Substitutions in a minibinder for a Pseudomonas DUF1652 protein

The target is a DUF1652 domain-containing protein from Pseudomonas.

Target sequence: MALNHSEIERLFAKHMPICSCQAKSHDDGTTTLRFTHRDTHDTLTLDAMPDGQLQTERSIQRLCLTLEGEFTSLLARRDAPASRHG

Starting binder sequence: SIKGIAFVIILLKILALRVAMAEDEGERRANRVLGQWVVRQIKKLLRANPQYKRRAREALRAIRRASDDPAVREALSRVEEGLEPVFRENN

Predicted structure:
């Protein structure tokens, strides 16, 4: 069962609700993923990620577990004022 | 946007977990492609931000050392090899 970019977006948002997801598939077998954190508005862009990592819901679900854990842990551990932010 | 060492660590941990969870040849092949992608992303970041080179190498080695999965250690070694030109540029 192949996933299009709309299904990818939905699955990331479903399994990683702390972020929204935008996916854009490319002709070269890659997909660009943009995640926006709901609380901080920080973005994470995975540019031209190989489609092999995005072929099934289970594969995406596993990525979400990893991404959510690292994303949340990183933001929660961030206590120094980032000089670039207002 | 998330940048710097945080981005490097996220990509390395994504690769490590995908490699650790691989159960067939198709997944292993996809993970090798992912590894090359990780090298490309980190290389681009380090060339734009040379100040992170030492910390990036250190983070890579720390993540590899923390894993007792031989496949993960091998995948992260391949990433370090791929990044060698960037680490060497002004080292």
């Amino acid at each position: 069962m192949a996933l299009n970019h709309s299904e990818i977006e939905r699955l990331f948002a479903k399994h990683m609700p702390i972020c929204s997801c935008q996916a854009k598939s490319h002709d070269d077998g890659t997909t660009t993923l943009r995640f926006t954190h709901r609380d901080t508005h920080d973005t994470l862009t995975l540019d031209a990620m190989p489609d092999g990592q995005l072929q099934t819901e289970r594969s995406i679900q596993r990525l979400c577990l990893t991404l959510e854990g690292e994303f949340t842990s990183l933001l929660a551990r961030r206590d120094a004022p980032a000089s670039r932010h207002g | 946007s998330i940048k710097g060492i945080a981005f490097v660590i996220i990509l390395l941990k994504i690769l490590a977990l995908r490699v650790a969870m691989a159960e067939d040849e198709g997944e292993r092949r996809a993970n090798r492609v992912l590894g090359q992608w990780v090298v490309r992303q980190i290389k681009k970041l380090l060339r734009a931000n040379p100040q992170y080179k030492r910390r990036a190498r250190e983070a890579l080695r720390a993540i590899r050392r923390a894993s007792d999965d031989p496949a993960v250690r091998e995948a992260l070694s391949r990433v370090e090899e791929g990044l060698e030109p960037v680490f060497r540029e002004n080292n």

Every structure and binding outcome described here is a computational prediction, not a measurement.

1. What happens on changing the starting binder's leucine 34 to serine? Prediction: Computed binding goes down sharply, so the starting design remains the template. Leu34, in helix 2, rests against target Gln53. Serine keeps that contact and adds a hydrogen bond, while binder Arg18 stops packing against target Ser59. The new bond apparently cannot replace leucine's nonpolar bulk.

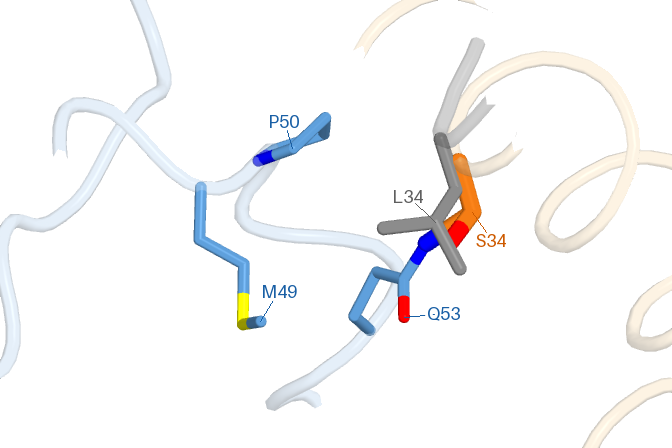
Binder leucine 34 (gray) to serine (orange), with target Met49, Pro50 and Gln53 in blue. Dashes in these pictures mark polar contacts in a single prediction; a bond that most other predictions lack is treated as absent in the text.

2. What comes of changing binder leucine 17 to arginine and glycine 26 to arginine? Prediction: Computed binding goes up, and this variant becomes the template. In helix 1, Leu17 lies against target Thr66, which Arg17 only grazes. Position 26, in helix 2, has no lasting target contact either way, and binder Arg18 loses its packing against target Leu63. These contacts do not explain the gain, and neither substitution can be credited alone.

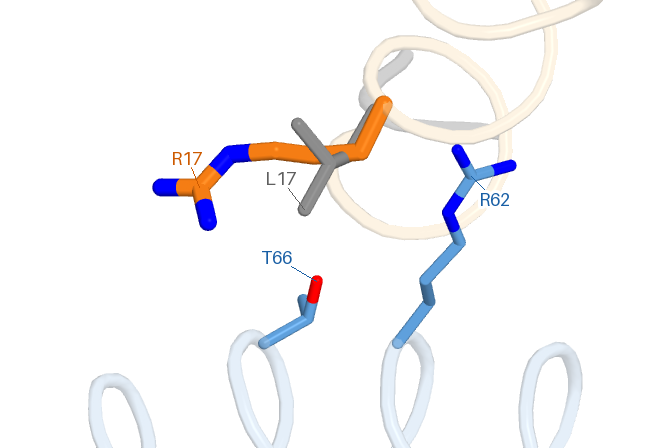
Binder leucine 17 to arginine, with target Arg62 and Thr66.

3. How does the binder fare with phenylalanine 7 to valine and alanine 30 to tyrosine? Prediction: The pair sends computed binding down and is dropped. Val7, in helix 1, still meets target Leu44. Tyr30, in helix 2, keeps the backbone hydrogen bond to target Gln53 and adds contact with Gly52. Valine may cover the target leucine less well, or tyrosine may be too bulky for its site.

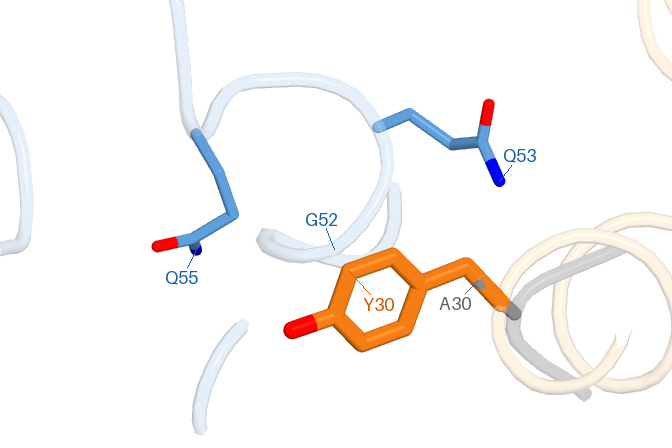
Binder alanine 30 to tyrosine, with target Gly52, Gln53 and Gln55.

4. What does changing binder arginine 18 to glutamine do? Prediction: Computed binding goes up, making this the new template. Both residues hydrogen-bond from helix 1 to target Gln53 and Ser59. Glutamine gives up arginine's bonds to their backbones, but settles against target Arg62 and Leu63 and bonds to the Leu63 backbone. Nearby, binder Arg17 gains contact with target Leu65 and a hydrogen bond to Thr66, and the backbone of binder Met21 bonds to target Arg62, though some packing is lost elsewhere. A shorter, neutral side chain may seat the helix better beside the target's positive Arg62.

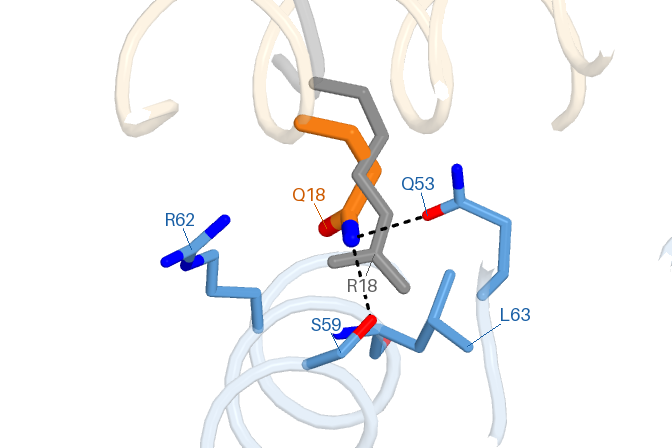
Binder arginine 18 to glutamine, with target Gln53, Ser59, Arg62 and Leu63.

5. What follows from binder arginine 17 to phenylalanine together with alanine 30 to leucine? Prediction: Computed binding holds about level, and the template stays. Phe17 lies against target Arg62 and Leu65 as arginine does, but cannot hydrogen-bond to Thr66. Leu30 preserves alanine's contacts with target Gly52 and Gln53. Unless the two effects cancel, the lost bond matters little.

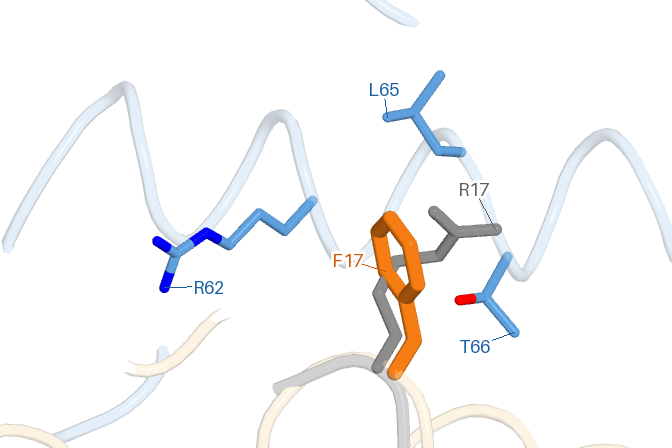
Binder arginine 17 to phenylalanine, with target Arg62, Leu65 and Thr66.

6. What is the effect of binder lysine 13 to histidine? Prediction: There is little change in computed binding, and lysine is retained. Lys13, in helix 1, leans on target Glu70 and forms a salt bridge with it, whereas histidine offers a hydrogen bond. A polar partner seems sufficient for this carboxylate.

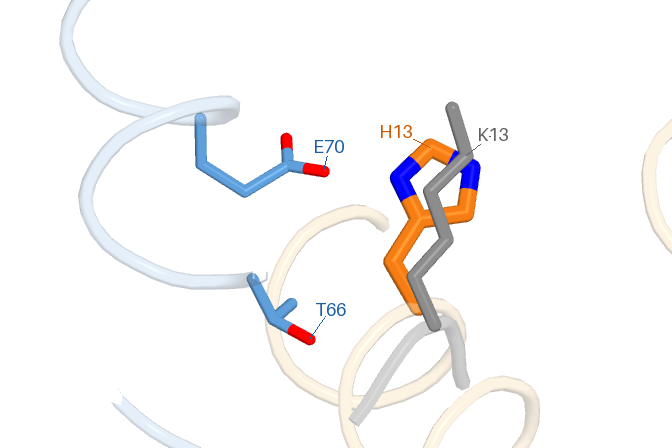
Binder lysine 13 to histidine, with target Thr66 and Glu70.

7. How about binder serine 1 to arginine with alanine 30 to valine? Prediction: Computed binding is essentially unchanged, and neither is kept. The binder's first residue only brushes target Thr43 in either form. Val30 touches target Gly52 and Gln53 but loses the backbone hydrogen bond to the latter, so added packing may offset the missing bond.

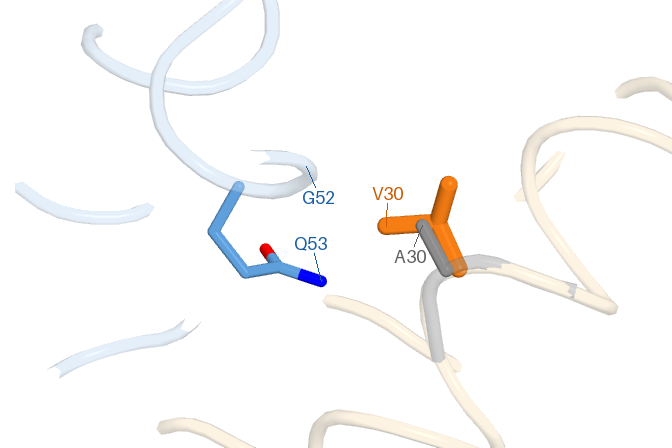
Binder alanine 30 to valine, with target Gly52 and Gln53.

8. What happens with binder methionine 21 to glutamate? Prediction: The variant roughly matches the template in computed binding and is set aside. Glu21, in helix 1, keeps methionine's packing and backbone hydrogen bond with target Arg62 and adds a salt bridge. The cost of stripping water from the charges may cancel their attraction.

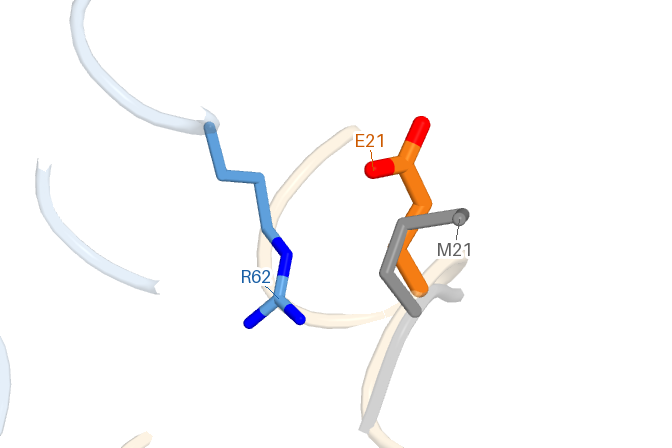
Binder methionine 21 to glutamate, with target Arg62.

9. How does the binder respond to aspartate 24 to proline? Prediction: Computed binding stays about the same, so aspartate remains. Neither residue engages the target steadily from this loop between helices 1 and 2. The salt bridge from binder Glu27 to target Arg58 disappears, which suggests that it is dispensable.

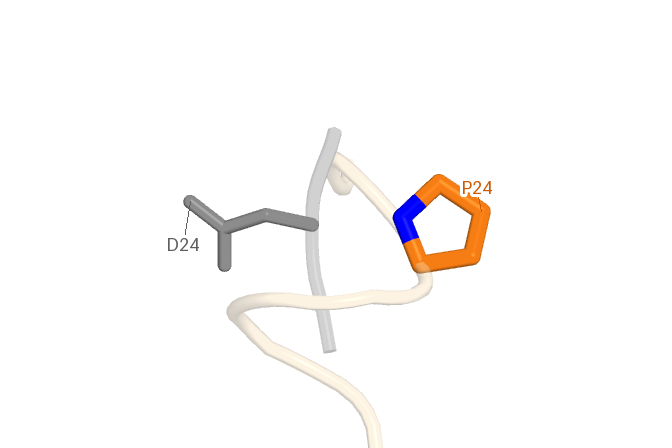
Binder aspartate 24 to proline, with the old binder laid onto the new pose and no target residue close enough to draw.

10. What results from binder alanine 6 to tyrosine? Prediction: No clear shift appears in computed binding, and the template stands. Ala6, in helix 1, scarcely reaches target Leu74. Tyrosine lies against target Leu74 and Arg77 and hydrogen-bonds to the arginine. These extra contacts may be too peripheral to matter.

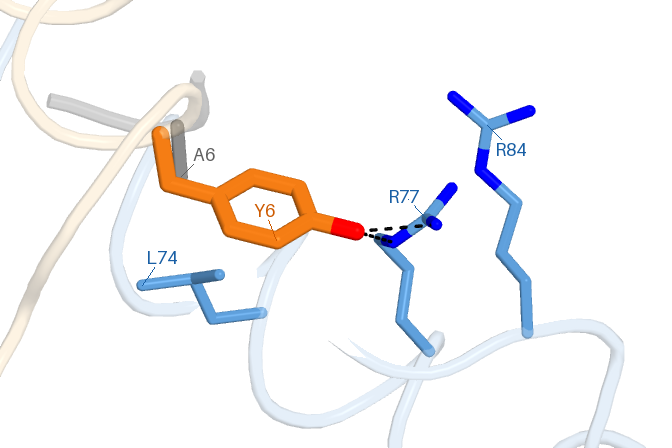
Binder alanine 6 to tyrosine, with target Leu74, Arg77 and Arg84.

11. What about binder asparagine 31 to methionine? Prediction: Computed binding goes down steeply, and asparagine stays. Asn31, in helix 2, hydrogen-bonds to target Gln53, which methionine hardly contacts. Binder Ile10 also loses contact with target Leu44, and binder Arg17 with target Leu65 and Thr66. The small amide probably satisfies the target glutamine and helps position both binder helices.

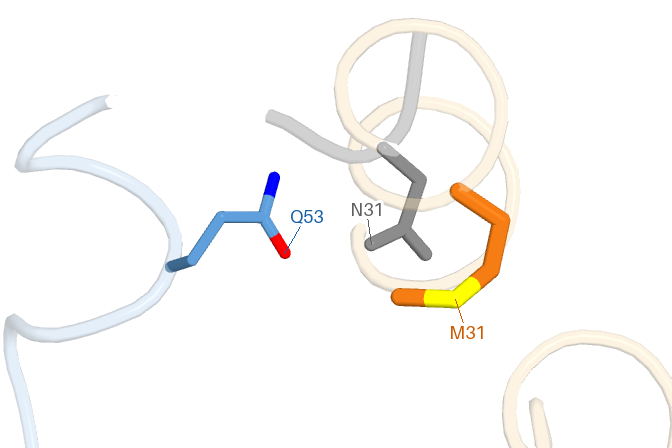
Binder asparagine 31 to methionine, with target Gln53.

12. What does binder valine 33 to threonine do? Prediction: It leaves computed binding about even and is not adopted. Both residues rest on target Pro50 from helix 2, and binder Ser1 gains contact with target Thr43. Threonine's similar branched shape probably lets it stand in for valine.

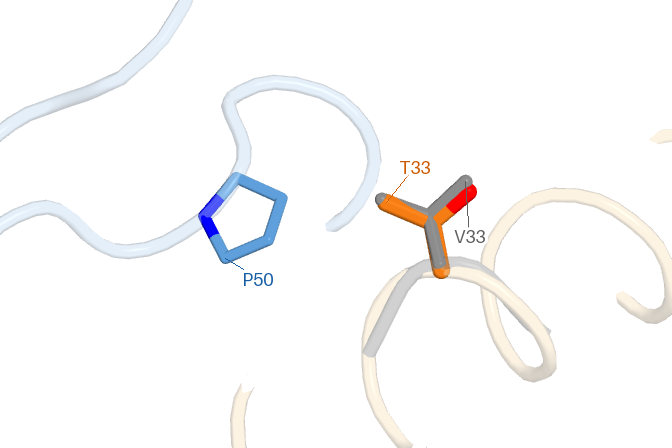
Binder valine 33 to threonine, with target Pro50.

13. What comes of binder lysine 3 to histidine? Prediction: Computed binding hardly moves, and the template is kept. Neither side chain holds a target contact from the binder's opening loop, which fits the neutral result.

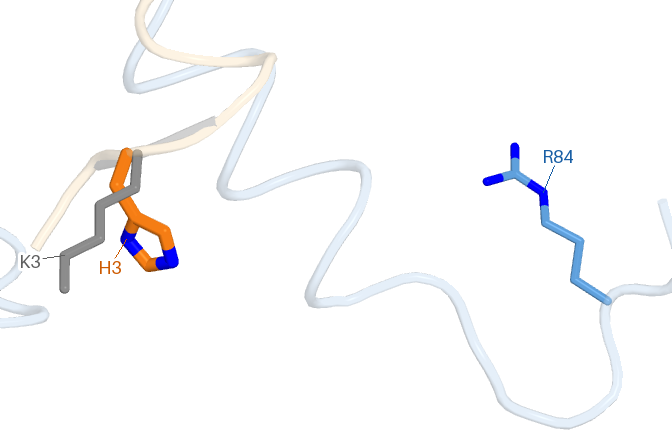
Binder lysine 3 to histidine, with target Arg84.

14. How do binder alanine 6 to valine and tyrosine 52 to tryptophan fare together? Prediction: Computed binding is much as before, so neither carries forward. Val6 reaches target Leu74 more fully than alanine, while position 52, in helix 3, makes no stable target contact. As with tyrosine at position 6, extra packing here brings no evident benefit.

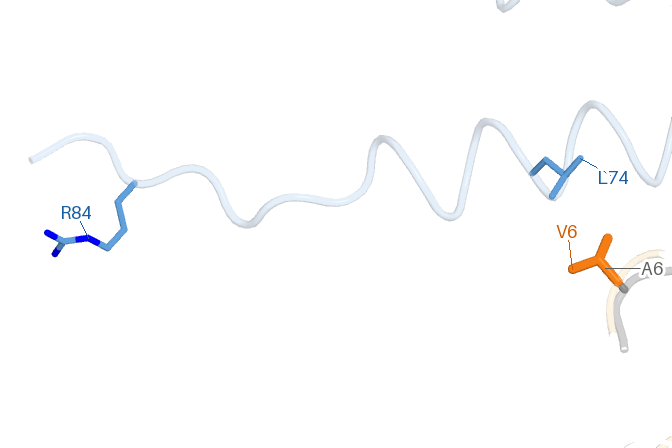
Binder alanine 6 to valine, with target Leu74 and Arg84.

15. What follows from binder glutamine 18 to arginine with tyrosine 52 to lysine? Prediction: Computed binding goes down, and the template is unchanged. Arg18 bonds again to the backbones of target Gln53 and Ser59 and loses glutamine's contacts with Arg62 and Leu63. The contacts that binder Arg17 and Met21 gain in variant 4 vanish too. This reversal points to position 18, although Lys52, which has no steady target contact, could affect the binder's fold.

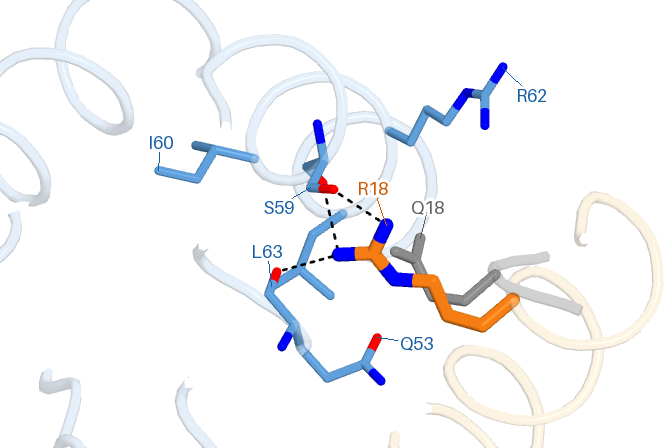
Binder glutamine 18 to arginine, with target Gln53, Ser59, Ile60, Arg62 and Leu63.

16. What is the effect of binder leucine 34 to histidine and tryptophan 37 to aspartate? Prediction: Computed binding goes down by a wide margin, and both are discarded. In the template's helix 2, Leu34 rests on target Gln53, while Trp37 covers target Leu46, Ala48, Met49 and Pro50 and hydrogen-bonds to the backbones of Asp47 and Ala48. The variant cannot be placed reliably on the target, so its contacts are unknown. A small, charged aspartate probably suits that nonpolar patch poorly, but variant 1 suggests that losing Leu34 could also contribute.

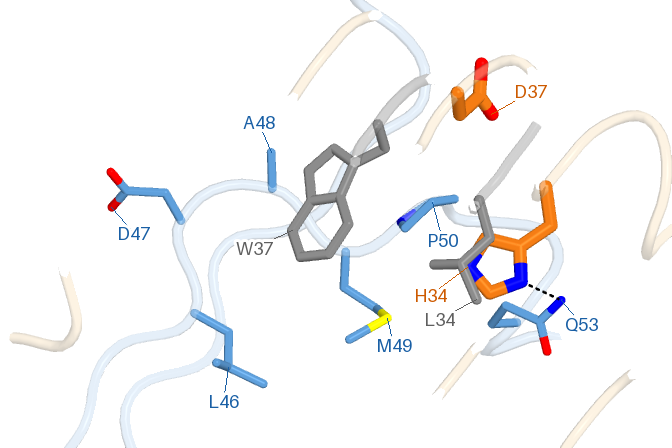
Binder tryptophan 37 to aspartate and leucine 34 to histidine, with target Leu46, Asp47, Ala48, Met49, Pro50 and Gln53.

The best design is variant 4, which carries leucine 17 to arginine, glycine 26 to arginine and arginine 18 to glutamine. Its computed binding is far above that of the start, and its interface is predicted with confidence.

Final binder sequence: SIKGIAFVIILLKILARQVAMAEDERERRANRVLGQWVVRQIKKLLRANPQYKRRAREALRAIRRASDDPAVREALSRVEEGLEPVFRENN

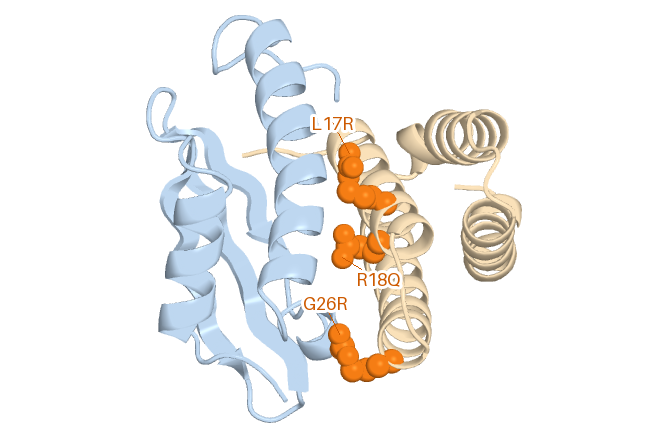
The whole final complex, with the target pale blue, the binder pale orange and the side chains that differ from the start as orange spheres.

What does this target want from a binder? The predictions favor a close fit around target Gln53, with hydrogen-bonding amides at binder positions 18 and 31 and a nonpolar leucine at 34. Binder Gln18 also reaches the target helix bearing Ser59, Arg62 and Leu63. A large aromatic residue at binder position 37 appears to suit the target stretch from Leu46 to Pro50, although Trp37 is never changed alone. The model also places binder Ile2, Phe7 and Ile10 against target Leu44, which argues for keeping them hydrophobic.

Other binder positions look more forgiving. Position 13 accepts histidine, 21 glutamate, 33 threonine and 6 tyrosine, all without a predicted gain. In paired substitutions, 17 tolerates phenylalanine and 30 tolerates valine or leucine. The predictions disfavor arginine at 18, methionine at 31 and serine at 34, as well as Val7 combined with Tyr30 and His34 combined with Asp37. Overall, they favor preserving shape and hydrogen bonding around target Gln53 over adding salt bridges or packing at the edges.